Q: The target is a glutaredoxin domain-containing protein from Paramecium: MGGNSSNIMKPEEIKSEKTVVVYGSDNCPYCFKVKKIFEELNVQIDYRNVDENKNYDEEKQKLMTFLKYDTIPLVFIKNQFIGGCSNVKELEAKGELLNKVQ

The starting binder is a nanobody: EVQLVESGGRLVRTGGSLRLSCAASGDTDRIDFMGWFRQAPGKEREVVAEIDWSSGRTWHADFVKGRFTISRDNAKNTVYLQMNSLKPEDTAVYYCAAEDLFNLGDEYDHWGQGTQVTVSS

In silico complex, binder last:
């Protein structure tokens, strides 16, 4: 029973080889900005494009339901929900983003 | 401070074309994103197109895709909106906007005065 038959998904259920997982869209400027921020820090991310993969769109919707959060990007570091682009920008401005990644 | 001045709005016929310009001045090194928005009477303002200033990557709203194109001229600190196949529904005041690199919110914080586009039947 690995699958969740409900309409929610918890962040700890995200499985990735990468420390950073981002649900986003190529039609989303702030999703692009998050990718650019991590790229400039030389951090590889698992970018889950919800436009190209129906499973990622389903995961995004279930995560949004659990988190009560309704915008993309959804950013996770070590399975902890960080928030969206503004939250990443805040961590970067404080010099704390790279520390969270390790 | 960044100042934005739109130009080019006018009356055009259905099916016609128009190019809007937005000249940026002041502290333009602070520009992160620029965009075009529009507001018709009695409607909420809506995004038309956006451009990432450094890379030139663009995004267009679905209702204008294939008809409108945002572009930039970095040497002139200017963005353009090429508007083709115009429809009466495109009638609105068009606004240029910019987002400051240091704005930690995800919002445009510099706005032009607007330029009126009117599309007649």
């Amino acid at each position: 029973m690995g699958g969740n038959s409900s309409n929610i998904m918890k962040p700890e259920e995200i499985k990735s080889e990468k420390t950073v997982v981002v649900y986003g869209s190529d039609n989303c400027p702030y999703c692009f900005k998050v990718k650019k921020i991590f790229e400039e820090l030389n951090v590889q991310i698992d970018y889950r494009n919800v436009d190209e993969n129906k499973n990622y769109d389903e995961e995004k919707q279930k995560l949004m339901t659990f988190l009560k959060y309704d915008t993309i990007p959804l950013v996770f570091i070590k399975n902890q929900f960080i928030g969206g682009c503004s939250n990443v920008k805040e961590l970067e401005a404080k010099g704390e983003l790279l520390n969270k990644v390790q | 401070e960044v100042q934005l001045v739109e130009s080019g709005g006018r009356l055009v016929r259905t099916g016609g074309s128009l190019r809007l310009s937005c000249a940026a001045s002041g502290d333009t090194d602070r520009i992160d994103f620029m965009g075009w928005f529009r507001q018709a009477p009695g409607k909420e303002r809506e995004v038309v197109a956006e451009i990432d200033w450094s890379s030139g990557r663009t995004w267009h709203a679905d209702f204008v895709k294939g008809r409108f194109t945002i572009s930039r001229d970095n040497a002139k600190n200017t963005v353009y909106l090429q508007m083709n196949s115009l429809k009466p529904e495109d009638t609105a005041v068009y606004y240029c906007a910019a987002e400051d690199l240091f704005n930690l919110g995800d919002e445009y914080d510099h706005w032009g005065q607007g330029t009126q586009v009117t599309v007649s039947s």

How does it sit on the target?

A: All structures and binding effects here are inferred by computation, not observed. Numbering runs sequentially along each chain rather than following an antibody scheme.

All three binding loops take part. In CDR1, D32 forms a salt bridge with target K33, and F33 rests against target P29, Y30 and K33. In CDR2, D52 pairs with target K36, while R57 and W59 lie against target F32 and hydrogen-bond to the backbone of target D26. In CDR3, E99 bridges target K33 and K89, and D106 engages target Y30, C85, S86 and K89.

Q: What does R57→S + E99→R do?

A: Predicted binding is much weaker, and the starting design remains the current lead. No reliable pose emerges. Arginine at 99 would put a positive charge between target K33 and K89, a plausible cause, though the two edits are not separated.

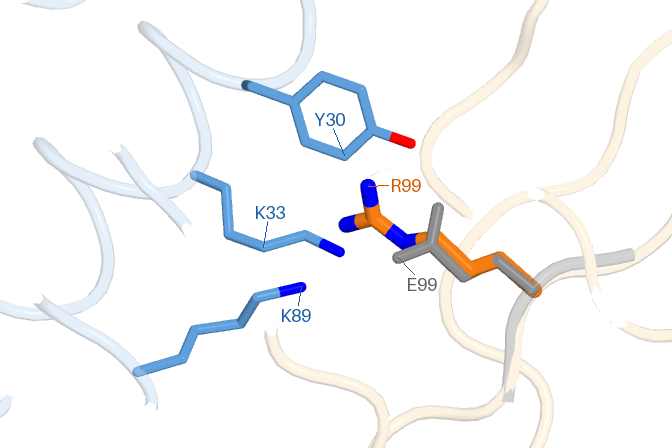
E99→R laid onto the earlier pose near target Y30, K33 and K89, with the old side chain gray, the new one orange and target residues blue. Dashes in these pictures mark polar contacts in a single prediction; the description keeps to bonds found in a majority of the models.

Q: And R57→S + E99→D + L104→T + G105→S?

A: This is a predicted gain, and the mutant becomes the current lead. S57 gives up the bond to target D26 and lies against target F32 and K36. The shorter D99 keeps both lysine salt bridges but leaves target Y30. Further along CDR3, T104 touches target E90 but no longer K89, and S105 retains the backbone bond to target K89.

The pose also shifts, taking binder D32 away from target K33 and close to target E40 and E92. No single edit can take the credit.

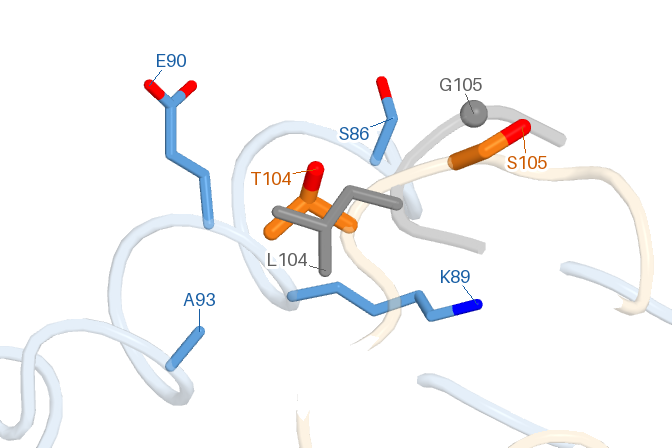
L104→T + G105→S with target S86, K89, E90 and A93.

Q: How does D52→L + D99→A fare?

A: It is predicted to be deleterious and is dropped. L52 keeps contact with target K36 and adds target F32, but alanine at 99 forfeits the salt bridges to target K33 and K89. That loss probably outweighs any extra packing.

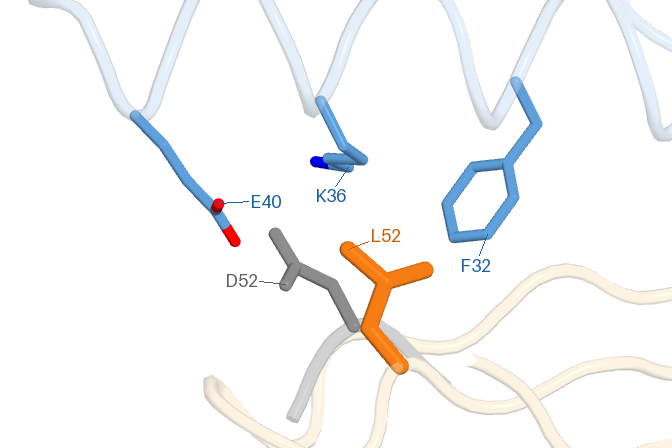
D52→L with target F32, K36 and E40.

Q: What about T58→A?

A: It is predicted to be neutral, so T58 stays. Either side chain at this CDR2 position only grazes target F32, so there seems little to lose.

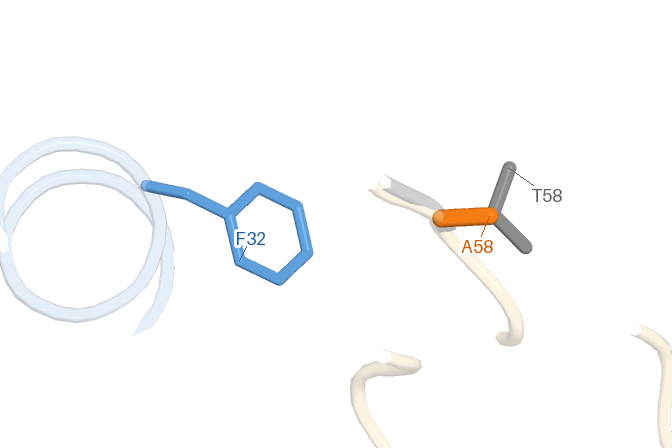
T58→A with target F32.

Q: What comes of D32→W + F33→Y + D99→I + F102→L?

A: A predicted loss, leaving the current lead in place. W32 trades an unfavorable charge for packing against target K33, I37 and K89. However, Y33 lacks the phenylalanine's contacts with target K36 and I37, I99 cannot form salt bridges, and L102 loses a faint contact with target A93. Removing the acid at 99 is again a suspect, among several.

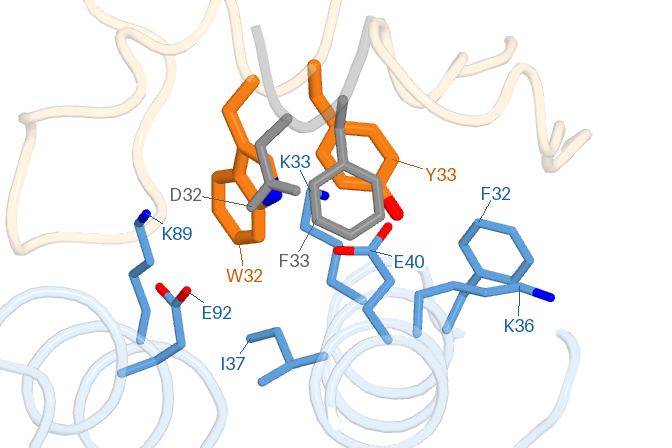
D32→W + F33→Y with target F32, K33, K36, I37 and K89.

Q: And D52→W?

A: Predicted binding is far weaker, so D52 stays. The aspartate sits against target K36 and near target E40, while the mutant cannot be placed with confidence. Tryptophan may simply be too bulky there.

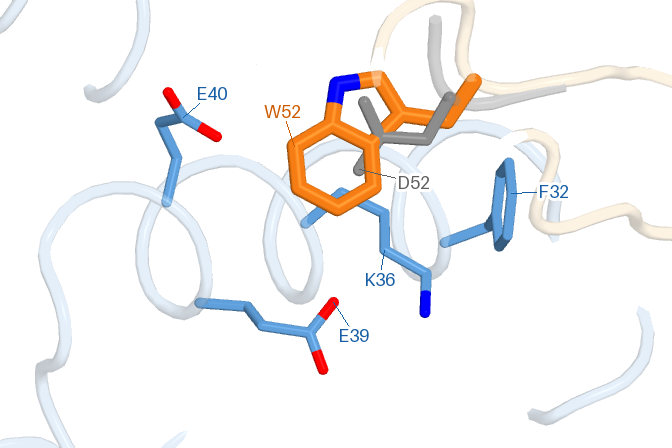
D52→W with target F32, K36, E39 and E40.

Q: What does L101→F change?

A: Predicted binding is about the same, and the edit is not kept. In CDR3, leucine skims target A93, whereas phenylalanine leans on target E92. A nonpolar ring presumably gains little from an acidic neighbor.

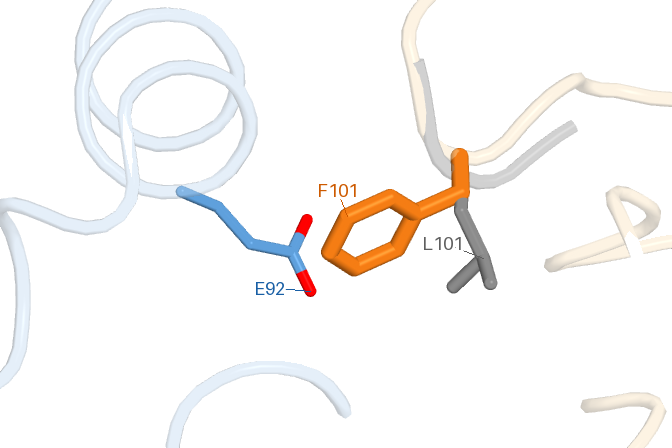
L101→F with target E92.

Q: How about D32→K?

A: Predicted binding is stronger, making this the current lead. The aspartate faces two like charges, target E40 and E92, and lysine forms salt bridges with both. Turning repulsion into attraction likely explains the gain, despite the loss of a hydrogen bond from binder S54 to target E40.

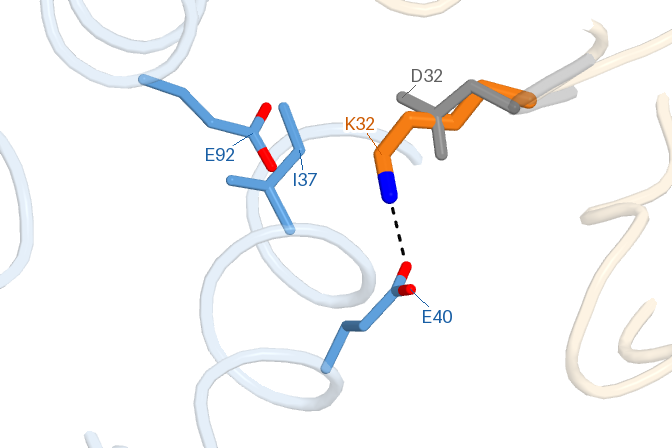
D32→K with target I37, E40 and E92.

Q: What happens with D100→S + F102→G?

A: The pair is predicted to be beneficial and is carried forward. Neither old CDR3 residue holds a steady contact, nor does S100, and G102 only brushes target A93, so local contacts do not explain it. Elsewhere, binder E50 gains packing with target F32, and binder N103 a backbone bond to target K89. The smaller residues may let the loop settle differently.

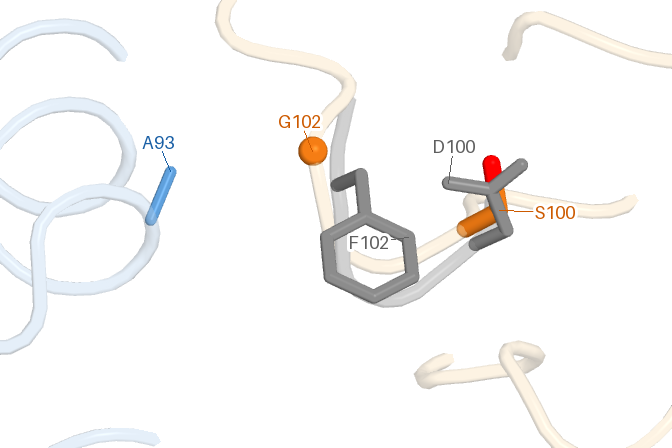
D100→S + F102→G with target A93.

Q: And K32→D?

A: This brings a predicted loss, so K32 stays. Both salt bridges vanish, and an acid again faces target E40. Binder S54 regains its hydrogen bond, apparently without compensating, which supports the charge explanation at 32.

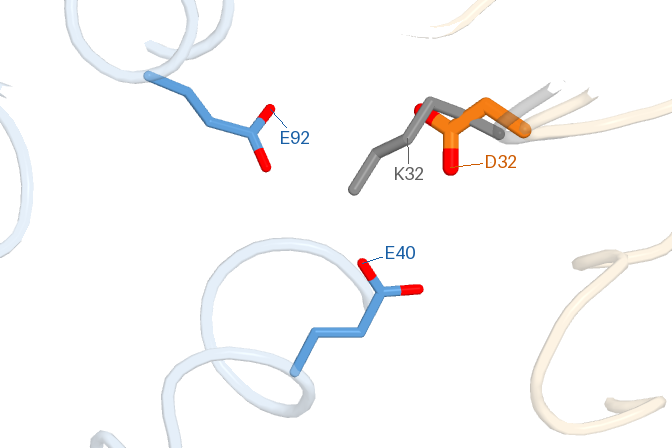
K32→D with target E40 and E92.

Q: How does S57→A + D99→T compare?

A: Predicted binding is weaker, and the mutant is set aside. A57 touches target F32 and K36 just as serine does, but T99 loses both salt bridges and hardly reaches target K89. Position 99 is therefore the likelier cause.

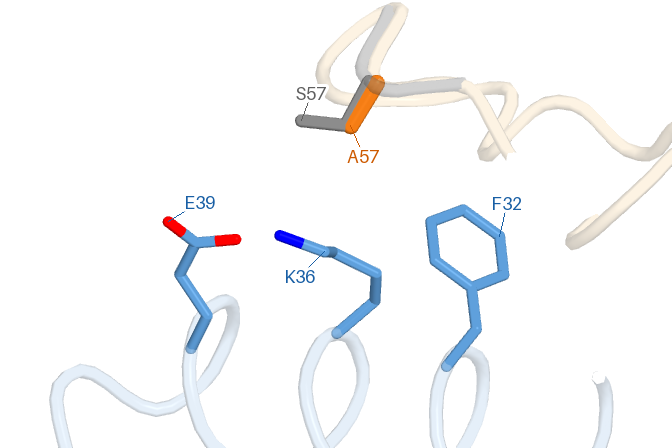
S57→A with target F32, K36 and E39.

Q: What about S54→A + T58→V?

A: The pair is predicted to be neutral, and the current lead stands. Before and after, position 54 has only marginal contact with target E40, and position 58 with target F32. Neither CDR2 hydroxyl appears to matter much here.

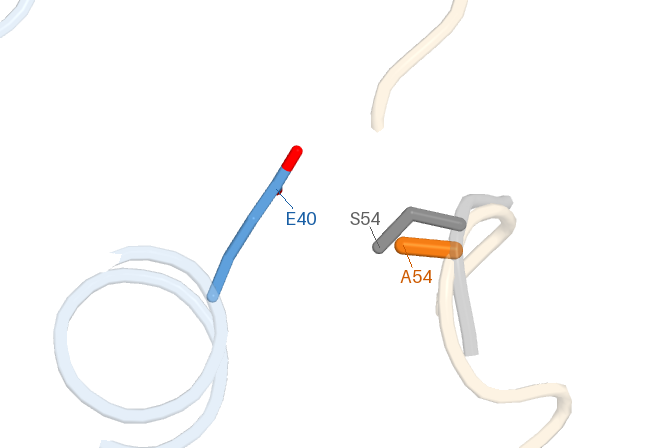
S54→A with target E40.

Q: What follows from F33→P + T58→V + W59→R + Y108→T?

A: A large predicted loss, so none is kept. Without a dependable pose, only the old contacts offer clues. Three aromatic side chains disappear together: F33 from target F32, K33, K36 and I37; W59 from target D26 through P29 and F32; and Y108 from target K33. Losing so much packing is a likely cause, but the blame cannot be divided.

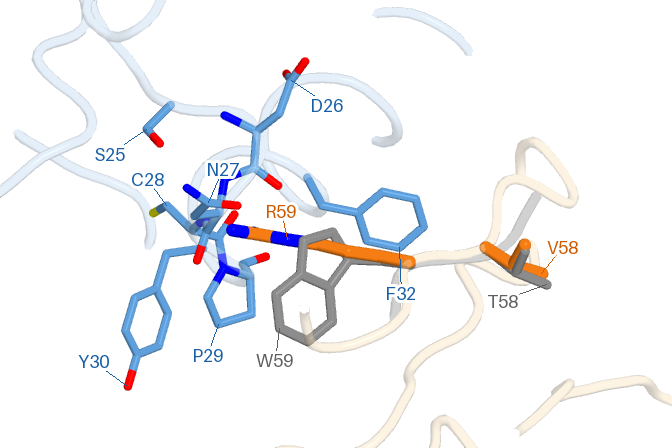
T58→V + W59→R laid onto the earlier pose, with target S25 through Y30 and F32.

Q: And D52→Q + W59→L?

A: Predicted binding is much weaker, and the current lead is unchanged. Q52 stays against target K36 and adds a hydrogen bond to target E40. L59, though, retains only target F32, losing the packing along target N27 to P29 and the backbone bond to target D26. Leucine has neither tryptophan's broad ring nor its side-chain NH, which may explain much of this. Salt bridges from binder K32 to target E40 and binder E50 to target K33 also go.

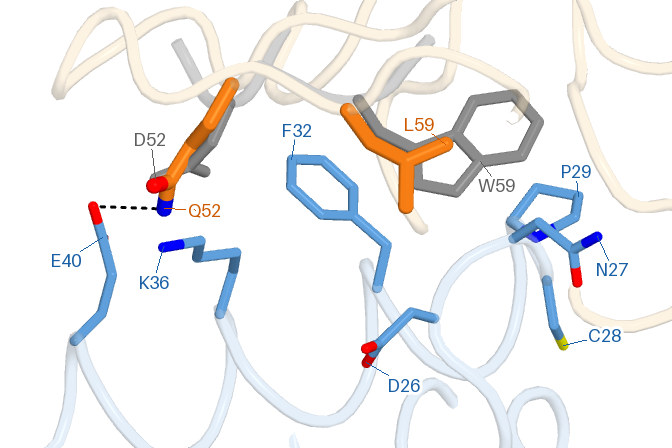
D52→Q + W59→L with target D26 through P29, F32, K36 and E40.

Q: How does K32→N + D106→Q turn out?

A: It is predicted to be strongly deleterious and is discarded. Uncharged N32 scarcely meets target E40 and E92, the lysine's partners. Q106 still lies against target Y30 but loses the bond to the backbone of target S86, which may need aspartate's shorter reach or its charge. Both edits could contribute.

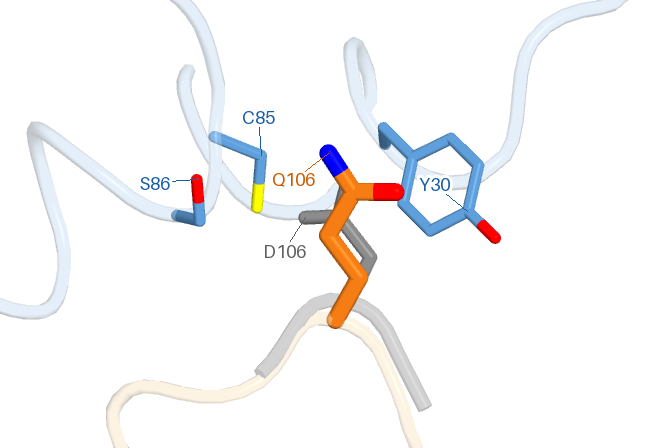
D106→Q with target Y30, C85 and S86.

Q: What does K32→D + G102→F give?

A: A large predicted loss, and neither edit is adopted. D32 again swaps salt bridges for repulsion from target E40, while F102 presses on target A93, which glycine only brushes. Since K32→D alone costs less, glycine seems preferable at 102, despite making less contact.

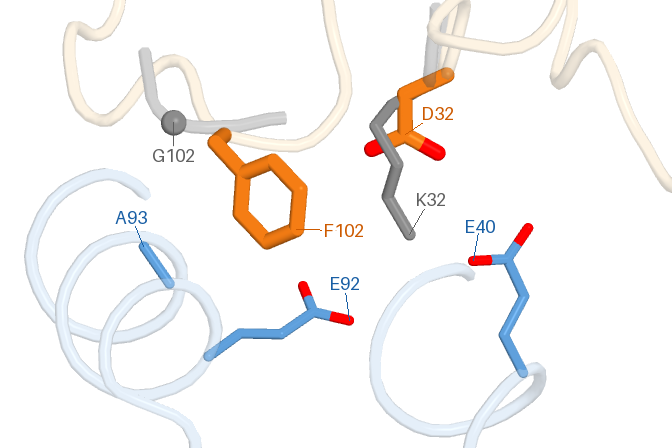
K32→D + G102→F with target E40, E92 and A93.

Q: And T104→N + D106→R?

A: Predicted binding is far weaker, so the current lead holds. In that design, T104 touches target E90, and D106 engages target Y30 and S86; the mutant has no trustworthy pose to compare. A long, positive arginine may fit poorly near target K89, though N104 could share the blame.

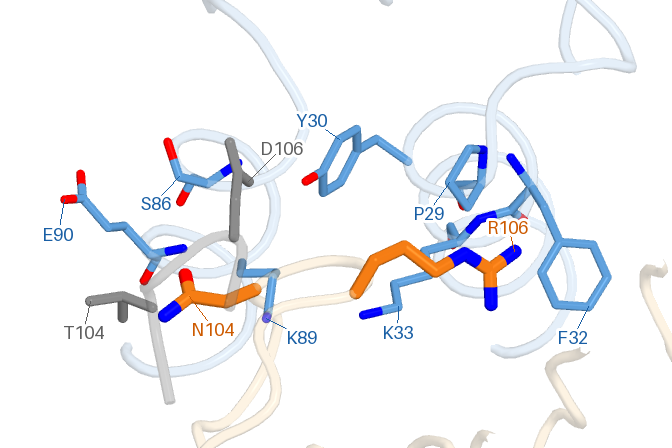
T104→N + D106→R laid onto the earlier pose, with target Y30, S86, K89 and E90.

Q: Which design is best overall?

A: The one carrying D32→K + R57→S + E99→D + D100→S + F102→G + L104→T + G105→S, whose predicted binding is much stronger than the starting design's.

Its sequence is: EVQLVESGGRLVRTGGSLRLSCAASGDTDRIKFMGWFRQAPGKEREVVAEIDWSSGSTWHADFVKGRFTISRDNAKNTVYLQMNSLKPEDTAVYYCAADSLGNTSDEYDHWGQGTQVTVSS

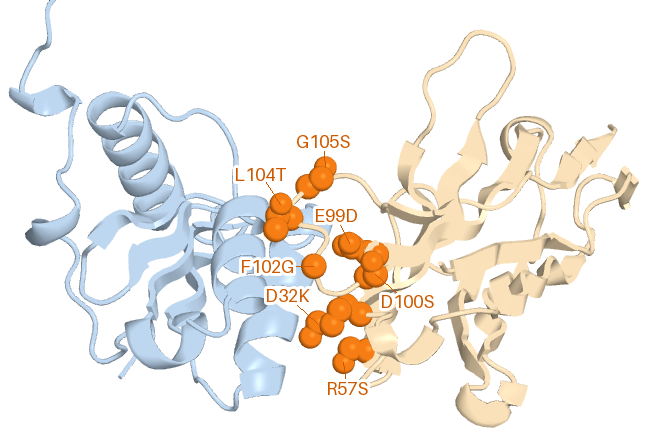
The final complex, with the target pale blue, the binder pale orange and side chains that differ from the start as orange spheres.

Q: What does this target want from a binder?

A: The predictions favor charges matched patch by patch. The clearest case is lysine at binder position 32, facing target E40 and E92. They also favor an acid at 99, between target K33 and K89, aromatic packing from binder F33 and W59, and aspartate at 106 beside target Y30 and S86, although that evidence comes from combined edits. Glycine appears to suit binder position 102, while 54, 58 and 101 tolerate the substitutions tried.

The changes to avoid, by these predictions, are an acid at binder position 32, a neutral or positive residue at 99, a side chain as bulky as tryptophan at 52, and replacements that strip the contacts of binder F33, W59 or D106.